# Reading a nanobody interface, one mutant at a time

The target is an HTH cro/C1-type domain-containing protein from Bacillota.

Target sequence: MIKKNTDIRKAAKDSGVFLWEIADKLGVSEPTVNRYLRKEMSDNQKAKFFAAIEQVKLEHQAETAND

Starting nanobody, numbered sequentially along the chain: QVQLVETGGGLVQAGGSLRLSCAASGNIFGIVMMGWYRQAPGKQRELVAAIAGGDFIVYADSVQGRFTISRDNAKNAVYLQMNSLTPEDTAVYFCNALARLRSSPSSVGDYWGQGTQVTVSS

Co-folded model of the target and the binder:
């Protein structure tokens, strides 16, 4: 099976961000995120995903800094 | 809160270039994403380019290869180099930032500049 949205998937992996965390930031379910990722997303949708990934990454960094 | 100041718009002939600049100021804890949107008369505002942390960049298909977005984290600034301009690029260009404020660092605000006119003549 050929994966779609490899840029989004790589960004999430490299940032240590799980799909359920992206779903939480987008206000949707994780199955909905998986459905979005099965077809190449529009530029607007990708921008929302990259923003969600960055937001989660910043939250992780804040938690680690306080450890 | 957050103020976004756009510069660099203007009138240019087709085939020419412009460089837009936008700086975010205010009580900013951190920038999640910055970008450029544009709106032509009678049309909906559309994404042009956006850049997030980790240097994740998105371009609209219509500008891919002609426009380049970049940022300067020290200045909370974003730049749009626009080359090979055509009359169809004529629009008001808005700077956008998704930012966390120091007063409320657990939430993300969505901020917009007042827009700068770009006019490309044939």
């Amino acid at each position: 099976m050929i994966k779609k949205n490899t840029d989004i998937r790589k960004a999430a992996k490299d940032s240590g961000v799980f799909l359920w965390e992206i779903a939480d930031k987008l206000g949707v379910s994780e199955p909905t995120v998986n459905r979005y990722l099965r077809k190449e997303m529009s530029d607007n949708q990708k921008a929302k995903f990259f923003a969600a990934i960055e937001q989660v990454k910043l939250e992780h960094q804040a938690e680690t800094a306080n450890d | 809160q957050v103020q976004l100041v756009e510069t660099g718009g203007g009138l240019v002939q087709a085939g020419g270039s412009l460089r837009l600049s936008c700086a975010a100021s205010g009580n900013i804890f951190g920038i999640v994403m910055m970008g450029w949107y544009r709106q032509a008369p009678g049309k909906q505002r559309e994404l042009v380019a956006a850049i997030a942390g980790g240097d994740f960049i998105v371009y609209a298909d219509s500008v891919q290869g002609r426009f380049t977005i970049s940022r300067d984290n020290a200045k909370n600034a974003v730049y749009l180099q626009m080359n090979s301009l055509t009359p169809e690029d004529t629009a008001v260009y808005f700077c956008n930032a998704l930012a966390r404020l120091r007063s409320s660092p657990s939430s993300v605000g969505d901020y917009w500049g007042q827009g700068t006119q770009v006019t490309v003549s044939s």

Everything said here about structure and binding is computed, not measured in an experiment.

## CDR1 and CDR2

What happens when the parent sequence, here the starting nanobody, takes Val32Leu in CDR1 plus Phe56Leu + Ile57Val + Tyr59Ile in CDR2?

Prediction: the mutant is expected to hurt binding. In the parent sequence, Val32 packs against target Ala51 and Glu54, and Phe56 against target Ala11 and Phe50. Ile57 and Tyr59 only graze target Phe50 and Asp43. The model cannot place the mutant reliably, so its new contacts are unknown and the loss cannot be assigned to one mutation. The parent sequence stays as it is.

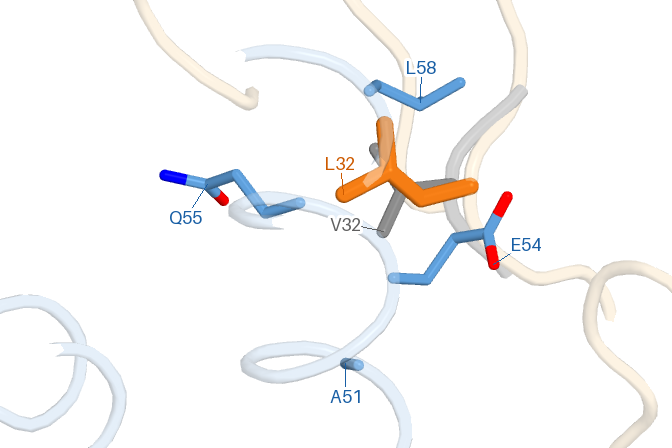
Val32Leu, with the old side chain gray, the new one orange and target residues Ala51, Glu54, Gln55 and Leu58 blue, the mutant being laid onto the earlier pose. These views use one predicted model apiece and draw its polar contacts as dashes; the discussion ignores those that don't recur across predictions.

Would a hydroxyl on the ring and a small side chain on a glycine, Gly53Ser + Phe56Tyr, suit CDR2 better?

Prediction: this pair is predicted to be damaging. Gly53 lies lightly against target Glu54, while Phe56 packs on target Ala11 and Phe50. No dependable placement comes out for the mutant. One possible reason is size: glycine has no side chain, so even serine may crowd the space beside Glu54. The parent sequence is kept.

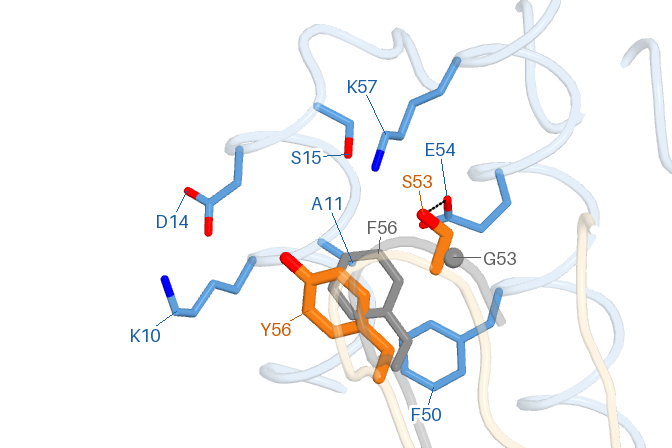
Phe56Tyr and Gly53Ser, near target residues Ala11, Phe50 and Glu54.

What if CDR1 gains a longer, more flexible side chain while CDR2 loses some bulk, through Ile31Met + Val58Ala?

Prediction: binding is expected to suffer. Ile31 makes only slight contact with target Leu58, but Val58 packs on target Asp43, Lys46 and Phe50. Alanine is still nonpolar, only smaller. Because the mutant's pose is uncertain, the contacts do not show whether position 31, position 58 or the combination is responsible. Neither mutation is carried forward.

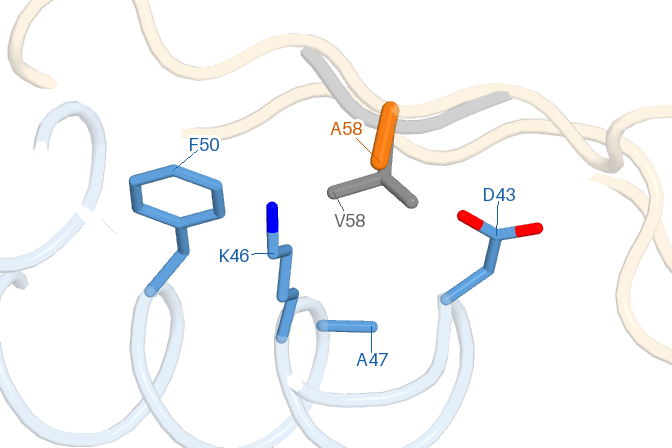
Val58Ala, laid onto the earlier pose, near target residues Asp43, Lys46, Ala47 and Phe50.

## CDR2 and the CDR3 edge

Next, a charge arrives in CDR2 and another leaves CDR3: Tyr59Lys + Arg100Ile. Does the exchange pay off?

Prediction: yes, the mutant is predicted to be advantageous, and both mutations enter the parent sequence. Arg100 barely met target Leu58; Ile100 packs on both Leu58 and Gln55 of the target. A nonpolar side chain probably suits Leu58 better than a charged one. Lys59 holds no lasting target contact, where Tyr59 had only brushed Asp43. The whole pose also shifts. Binder Phe29 now packs on target Leu58, Gln61 and Ala62, while Val32 loses Glu54, Met33 loses Ala47 and Leu47 loses Asp43. The two mutations came together, so their shares are unknown.

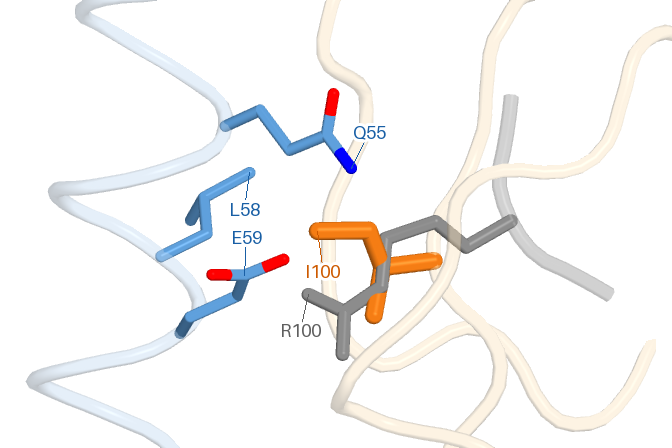
Arg100Ile, near target residues Gln55, Leu58 and Glu59.

Can position 59 go back to tyrosine if CDR3 becomes slightly more polar, as in Lys59Tyr + Val108Thr?

Prediction: this mutant is expected to hurt binding severely. Val108 packs on target Gln55, whereas Lys59 has no steady partner on the target. Threonine is close to valine in size but carries a hydroxyl. That modest difference does not explain so large a drop, and the mutant's pose is too uncertain to help. The parent sequence keeps Lys59 and Val108.

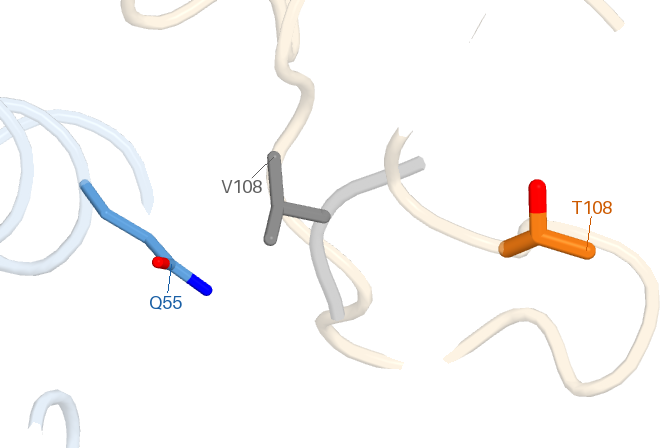
Val108Thr, laid onto the earlier pose, near target residue Gln55.

## All three loops

How does the interface respond to changes in every loop: Phe29Leu in CDR1, Ala52Asp + Phe56Tyr in CDR2 and Ser106Asp in CDR3?

Prediction: the combination is predicted to be strongly damaging. Phe29 packs on target Leu58, Gln61 and Ala62, and Phe56 on target Asp43, Lys46, Ala47 and Phe50. Ala52 lies lightly against target Ala47, Phe50 and Ala51, and Ser106 just reaches Glu59. A plausible contributor is the negative charge that Asp52 brings to a mostly nonpolar patch. With four mutations and no trustworthy pose, that remains a guess. None is kept.

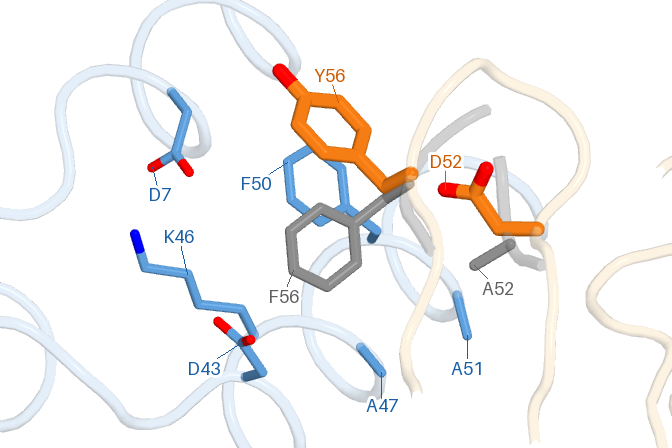
Phe56Tyr and Ala52Asp, laid onto the earlier pose, near target residues Lys46, Ala47, Phe50 and Ala51.

And if the four are Gly30Arg + Val32Thr in CDR1, Gly54Ser in CDR2 and Pro105Val in CDR3?

Prediction: a large loss is expected. Val32 is the main contact among them, packing on target Ala51 and Gln55. Gly30 skims target Leu58, Gly54 skims Glu54, and Pro105 sits loosely by Glu59 and Ala62. Arg30 would set a long, charged side chain beside nonpolar Leu58, which may be a poor match. The mutant has no reliable placement to test this, and the parent sequence is unchanged.

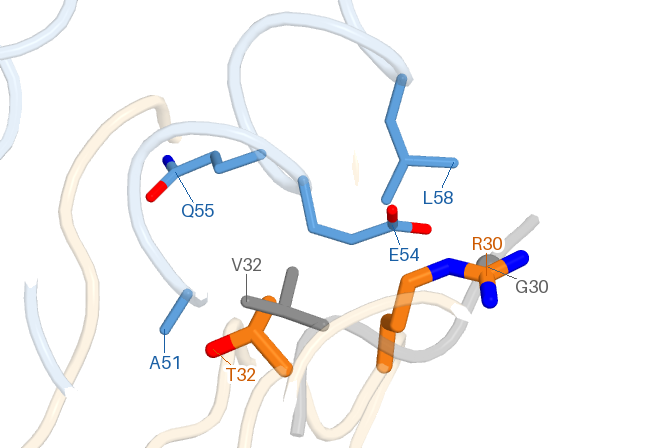
Val32Thr and Gly30Arg, near target residues Ala51, Glu54, Gln55 and Leu58.

## Position 56 and its surroundings

Does Val32Leu + Phe56Tyr, a slightly larger CDR1 side chain with a more polar ring in CDR2, improve the fit?

Prediction: it is predicted to be damaging. This time the pose can be read. Leu32 keeps target Ala51 and Gln55 and adds Glu54. Tyr56 holds on to target Phe50 but gives up Asp43, Lys46 and Ala47. Elsewhere, Met33 gains target Ala47 and Phe29 loses Gln61. Contacts are both won and lost, so they do not settle which mutation does the harm. Val32 and Phe56 remain.

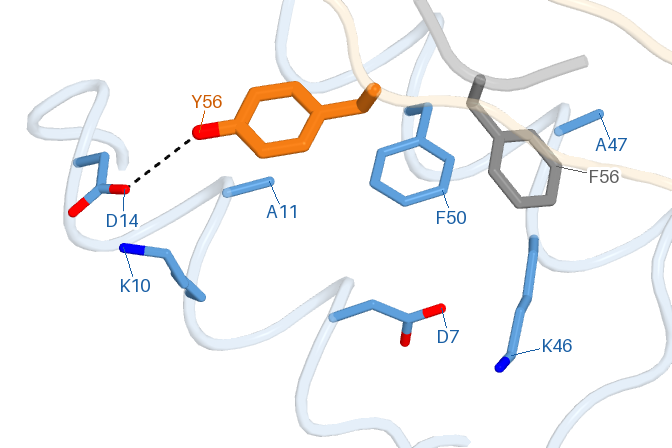
Phe56Tyr, near target residues Ala11, Lys46, Ala47 and Phe50.

What if the ring at position 56 disappears altogether, with Phe56Asn in CDR2 and Ser104Arg in CDR3?

Prediction: the mutant is expected to help, and both mutations join the parent sequence. Phe56 touched target Asp43, Lys46, Ala47 and Phe50; Asn56 keeps only Phe50. Yet neighboring binder residues gain: Val32 packs on target Glu54, Met33 on Ala47 and Leu47 on Asp43. The smaller side chain may let them settle closer. Residue 104 has no steady target contact before or after, so any contribution from Arg104 is not visible in the contacts.

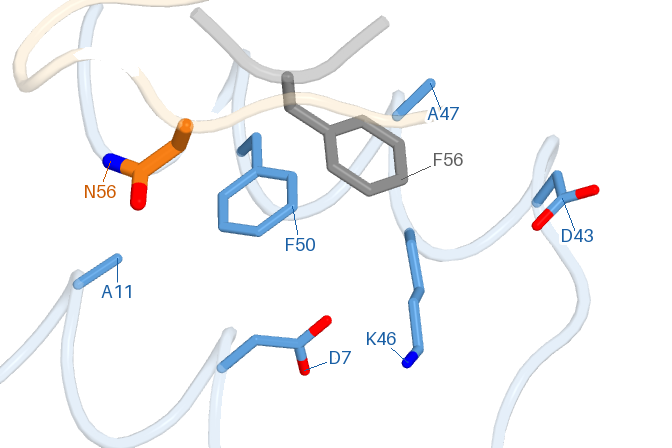
Phe56Asn, near target residues Asp43, Lys46, Ala47 and Phe50.

Asparagine and aspartate are nearly the same size. What does Asn56Asp do alongside Phe29Tyr, Gly53Phe and Pro105Asn?

Prediction: Phe29Tyr + Gly53Phe + Asn56Asp + Pro105Asn is predicted to be heavily damaging. In the parent sequence, Phe29 packs on target Leu58 and Ala62 and Asn56 on target Phe50, while Gly53 and Pro105 have slight contact with Glu54 and Glu59. Asp56 adds a negative charge in the region of target Asp43, a possible source of repulsion. The mutant's pose is unreliable and the four effects cannot be separated. All four are dropped.

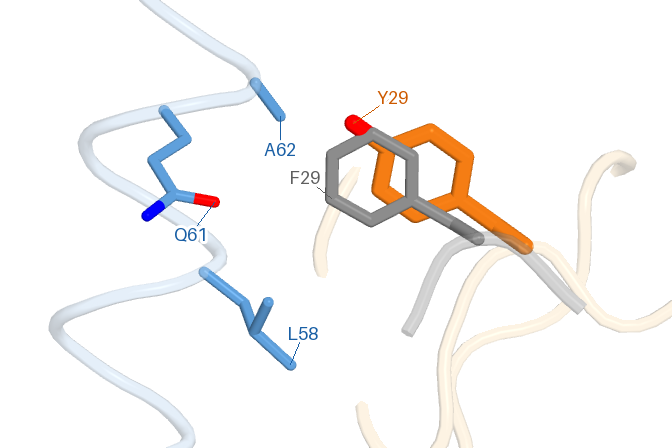
Phe29Tyr, near target residues Leu58, Gln61 and Ala62.

Is the aromatic ring at position 29 needed? Consider Phe29Gln + Lys59Tyr.

Prediction: the mutant is predicted to be tolerated, with binding about level with the parent sequence, which therefore stays. Phe29 packed on target Leu58 and Ala62, whereas Gln29 has no lasting target contact. Tyr59 grazes target Asp43 just as Lys59 did. Ile100 also lets go of target Leu58, while Met33 gains Ala51. The near-equal result suggests that an aromatic ring at 29 is not essential, at least in this pairing.

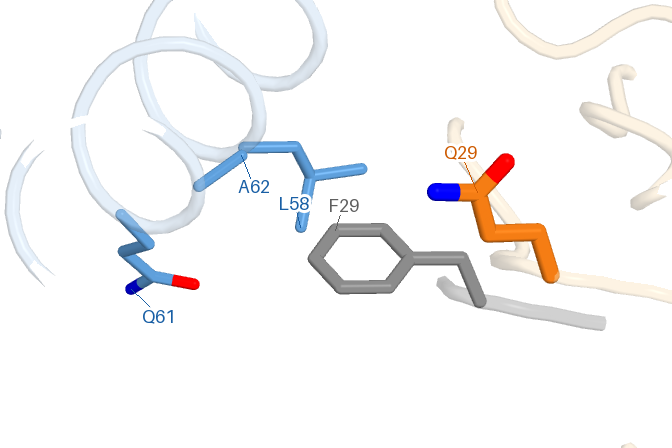
Phe29Gln, near target residues Leu58, Gln61 and Ala62.

Suppose the ring returns to position 56 and tyrosine to position 59: Asn56Phe + Lys59Tyr. Do the wider contacts bring better binding?

Prediction: no, binding is expected to weaken. Phe56 does recover target Asp43, Lys46, Ala47 and Phe50, where Asn56 had Phe50 alone. In exchange, Val32 loses target Glu54, Leu47 loses Asp43 and Ala52 loses Phe50. The bulky ring may hold its neighbors away. Tyr59 finds no steady contact, and the mutations were paired, so position 56 is only the likelier cause. Asn56 and Lys59 stay.

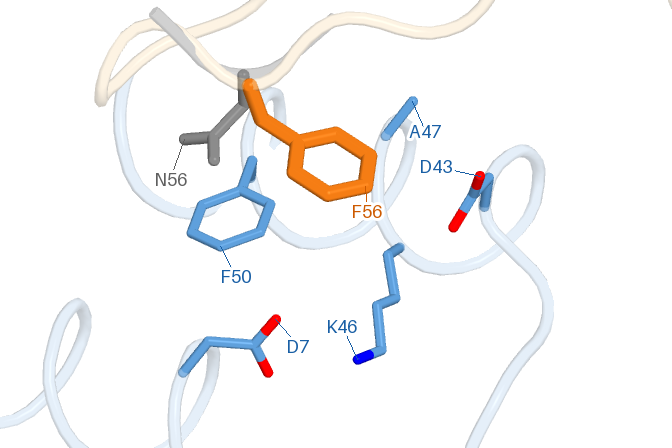
Asn56Phe, with the old binder laid onto the new pose, near target residues Asp43, Lys46, Ala47 and Phe50.

## CDR1 and its neighbors

Can CDR1 and CDR2 take larger side chains while CDR3 turns polar, in Gly30Asn + Val32Tyr + Gly53Met + Ile100Gln?

Prediction: the effect is predicted to be severely damaging. Val32 packs on target Ala51, Glu54 and Gln55, and Ile100 on target Leu58. Gly30 and Gly53 come close to Leu58 and Glu54 without much contact. Gln100 is polar where Ile100 met a nonpolar partner, which may cost something. No mutation is isolated, the pose is not dependable, and the parent sequence stands.

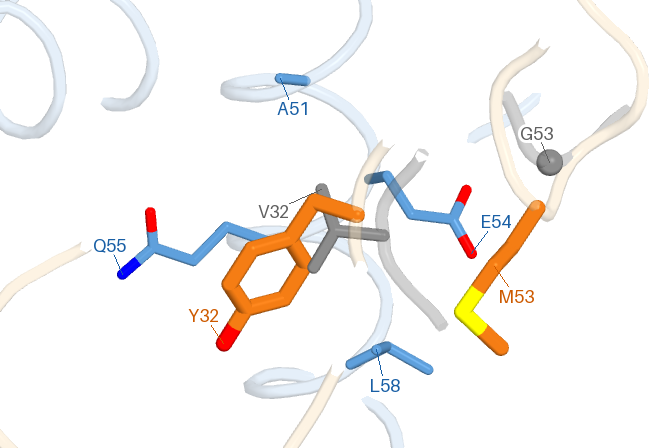
Val32Tyr and Gly53Met, near target residues Ala51, Glu54, Gln55 and Leu58.

What about two gentler changes, Phe29Tyr in CDR1 and Ile100Val in CDR3?

Prediction: Phe29Tyr + Ile100Val is expected to make little difference, so the parent sequence is retained. The Tyr29 side chain forms a hydrogen bond to the backbone of target Ala62, replacing Phe29's packing on Leu58 and Ala62. The shorter Val100 has only a light touch on target Leu58, and Ala52 loses Phe50. The new hydrogen bond may offset the lost packing.

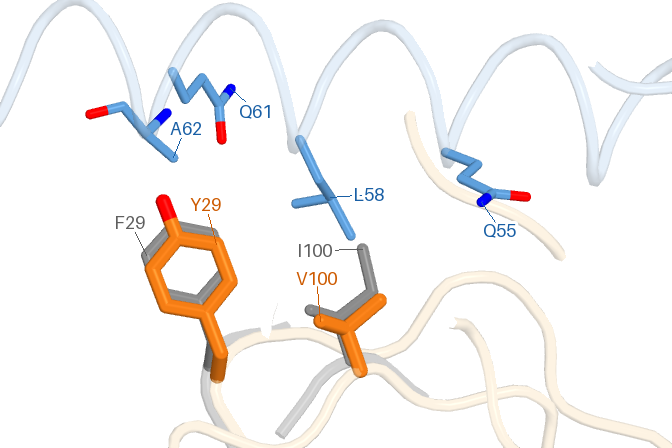
Phe29Tyr and Ile100Val, near target residues Gln55, Leu58, Gln61 and Ala62.

How would CDR1 cope with Phe29Val + Ile31Ser + Val32Glu, joined by Ser106Arg in CDR3?

Prediction: very poorly; a large loss is predicted. Phe29 packs on target Leu58 and Ala62, and Val32 on target Ala51, Glu54 and Gln55. Ile31 sits at the margin of Glu54 and Leu58, and Ser106 at the margin of Glu59. Glu32 would bring a negative charge toward target Glu54, so repulsion is a reasonable suspicion. The pose is too uncertain to confirm it, and nothing is carried forward.

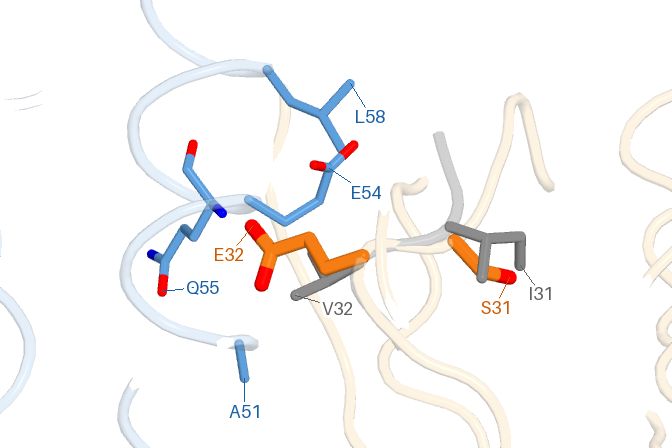
Val32Glu and Ile31Ser, laid onto the earlier pose, near target residues Ala51, Glu54, Gln55 and Leu58.

If every replacement stays largely nonpolar, does the interface hold? The mutant is Phe29Tyr + Val32Ile + Met33Val in CDR1 with Ala52Leu in CDR2.

Prediction: the set is expected to hurt binding badly. Phe29 packs on target Leu58 and Ala62, Val32 on Ala51, Glu54 and Gln55, Met33 on Ala47, and Ala52 on Phe50. Phe29Tyr was tolerated beside Ile100Val, so the other three are likelier suspects. Leu52 may be too bulky against Phe50, though no reliable pose shows it. The parent sequence is unchanged.

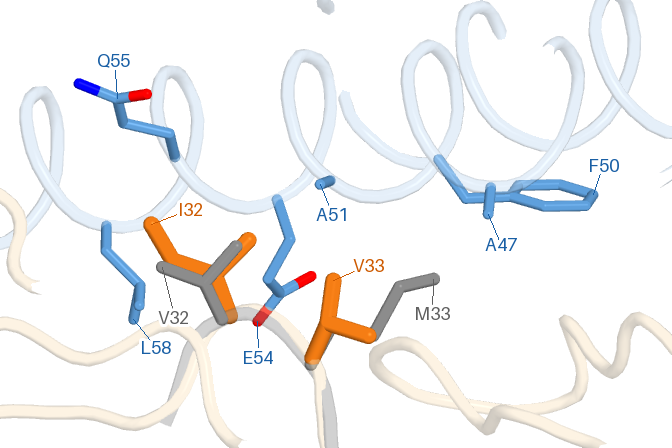
Val32Ile and Met33Val, laid onto the earlier pose, near target residues Ala47, Ala51, Glu54 and Gln55.

## From CDR1 to positions 58 and 108

What results from Phe29Arg + Gly30Ser in CDR1, Val58Ala in CDR2 and Val108Thr in CDR3?

Prediction: the four together are predicted to be advantageous, and all enter the parent sequence. Arg29 just reaches target Ala62, whereas Phe29 packed there and on Leu58. Ser30 now packs on Leu58. Ala58 keeps target Lys46 and Ala47 but releases Asp43 and Phe50. Thr108 still packs on Gln55 and adds a hydrogen bond to it. Met33 gains target Ala51, and Ile100 loses Leu58. Binder Asp61 no longer sits close to target Asp43, and relief of that like-charge contact may help. Val58Ala and Val108Thr each appeared earlier in damaging mutants, so their value seems to depend on context.

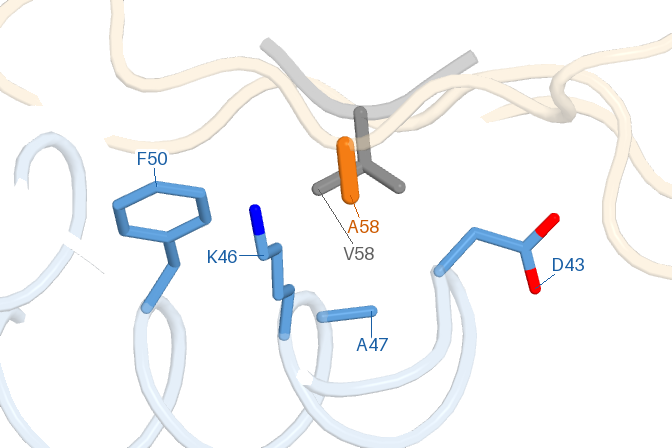
Val58Ala, near target residues Asp43, Lys46, Ala47 and Phe50.

Can position 58 shrink further? The mutant combines Ile31Val, Gly53Gln, Ala58Gly and, in CDR3, Leu98Ile.

Prediction: Ile31Val + Gly53Gln + Ala58Gly + Leu98Ile is predicted to be strongly damaging. Ala58 packs on target Lys46 and Ala47; glycine has no side chain to do so, which may explain part of the loss. Ile31, Gly53 and Leu98 have only slight contact with target Leu58, Glu54 and Ala51. The mutant's placement is unreliable, so the shares stay open. The parent sequence does not change.

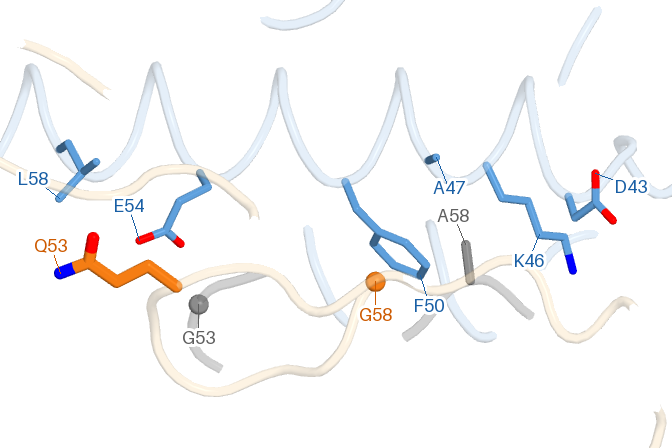
Ala58Gly and Gly53Gln, laid onto the earlier pose, near target residues Lys46, Ala47, Phe50 and Glu54.

## The complete interface

The best design overall is the parent sequence that carries Phe29Arg, Gly30Ser, Phe56Asn, Val58Ala, Tyr59Lys, Arg100Ile, Ser104Arg and Val108Thr. It is predicted to bind far better than the starting nanobody, with a confidently modelled interface.

Final nanobody sequence: QVQLVETGGGLVQAGGSLRLSCAASGNIRSIVMMGWYRQAPGKQRELVAAIAGGDNIAKADSVQGRFTISRDNAKNAVYLQMNSLTPEDTAVYFCNALAILRSRPSSTGDYWGQGTQVTVSS

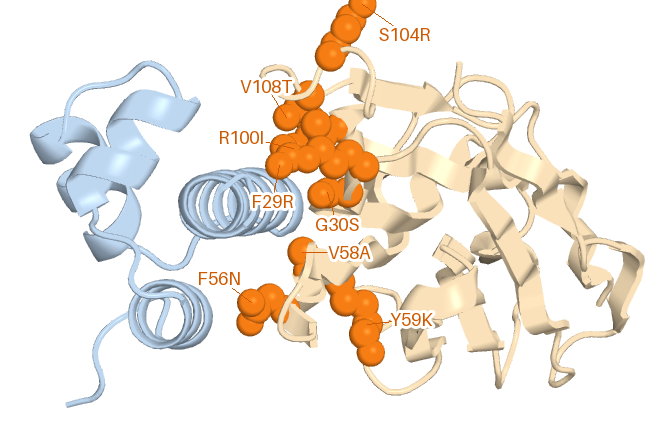
The whole final complex, with the target pale blue, the binder pale orange and the side chains that differ from the start shown as orange spheres.

## What this target wants from a binder

The predictions favor a compact, mostly nonpolar center. Binder Val32 sits on target Ala51, Glu54 and Gln55, Met33 on Ala47 and Ala51, and Ala52 on Phe50. Every mutant that changes one of these is predicted to be worse, whether the replacement is larger, polar or charged, although always alongside other mutations. Keeping all three is the cautious choice. The same holds for Gly53, where every added side chain belongs to a damaging mutant. Framework Leu47, never changed, packs on target Asp43 and Asn44.

Around that center, small side chains do well. Asn56 is favored over phenylalanine, while the leucine, tyrosine and aspartate mutants all lose. At position 58, alanine works in the final context and glycine appears only in a damaging mutant. Serine is the one replacement for Gly30 found in an advantageous mutant, and it packs on target Leu58.

At the edges, the choice is looser. Position 29 accepts glutamine, tyrosine or arginine in some combinations, so the ring seems dispensable. Position 100 favors a nonpolar side chain: isoleucine arrives with a gain, valine is tolerated, and glutamine appears in a damaging mutant. Thr108 can hydrogen-bond target Gln55, but its benefit depends on its partners. Lys59 and Arg104 came in with gains, yet their contacts do not explain why.

What to avoid, by these predictions, is bulk at positions 52, 53 and 56, and new negative charge near target Asp43 and Glu54. More contact at one position is no guarantee either: Phe56 touches more of the target than Asn56, yet its neighbors lose their hold.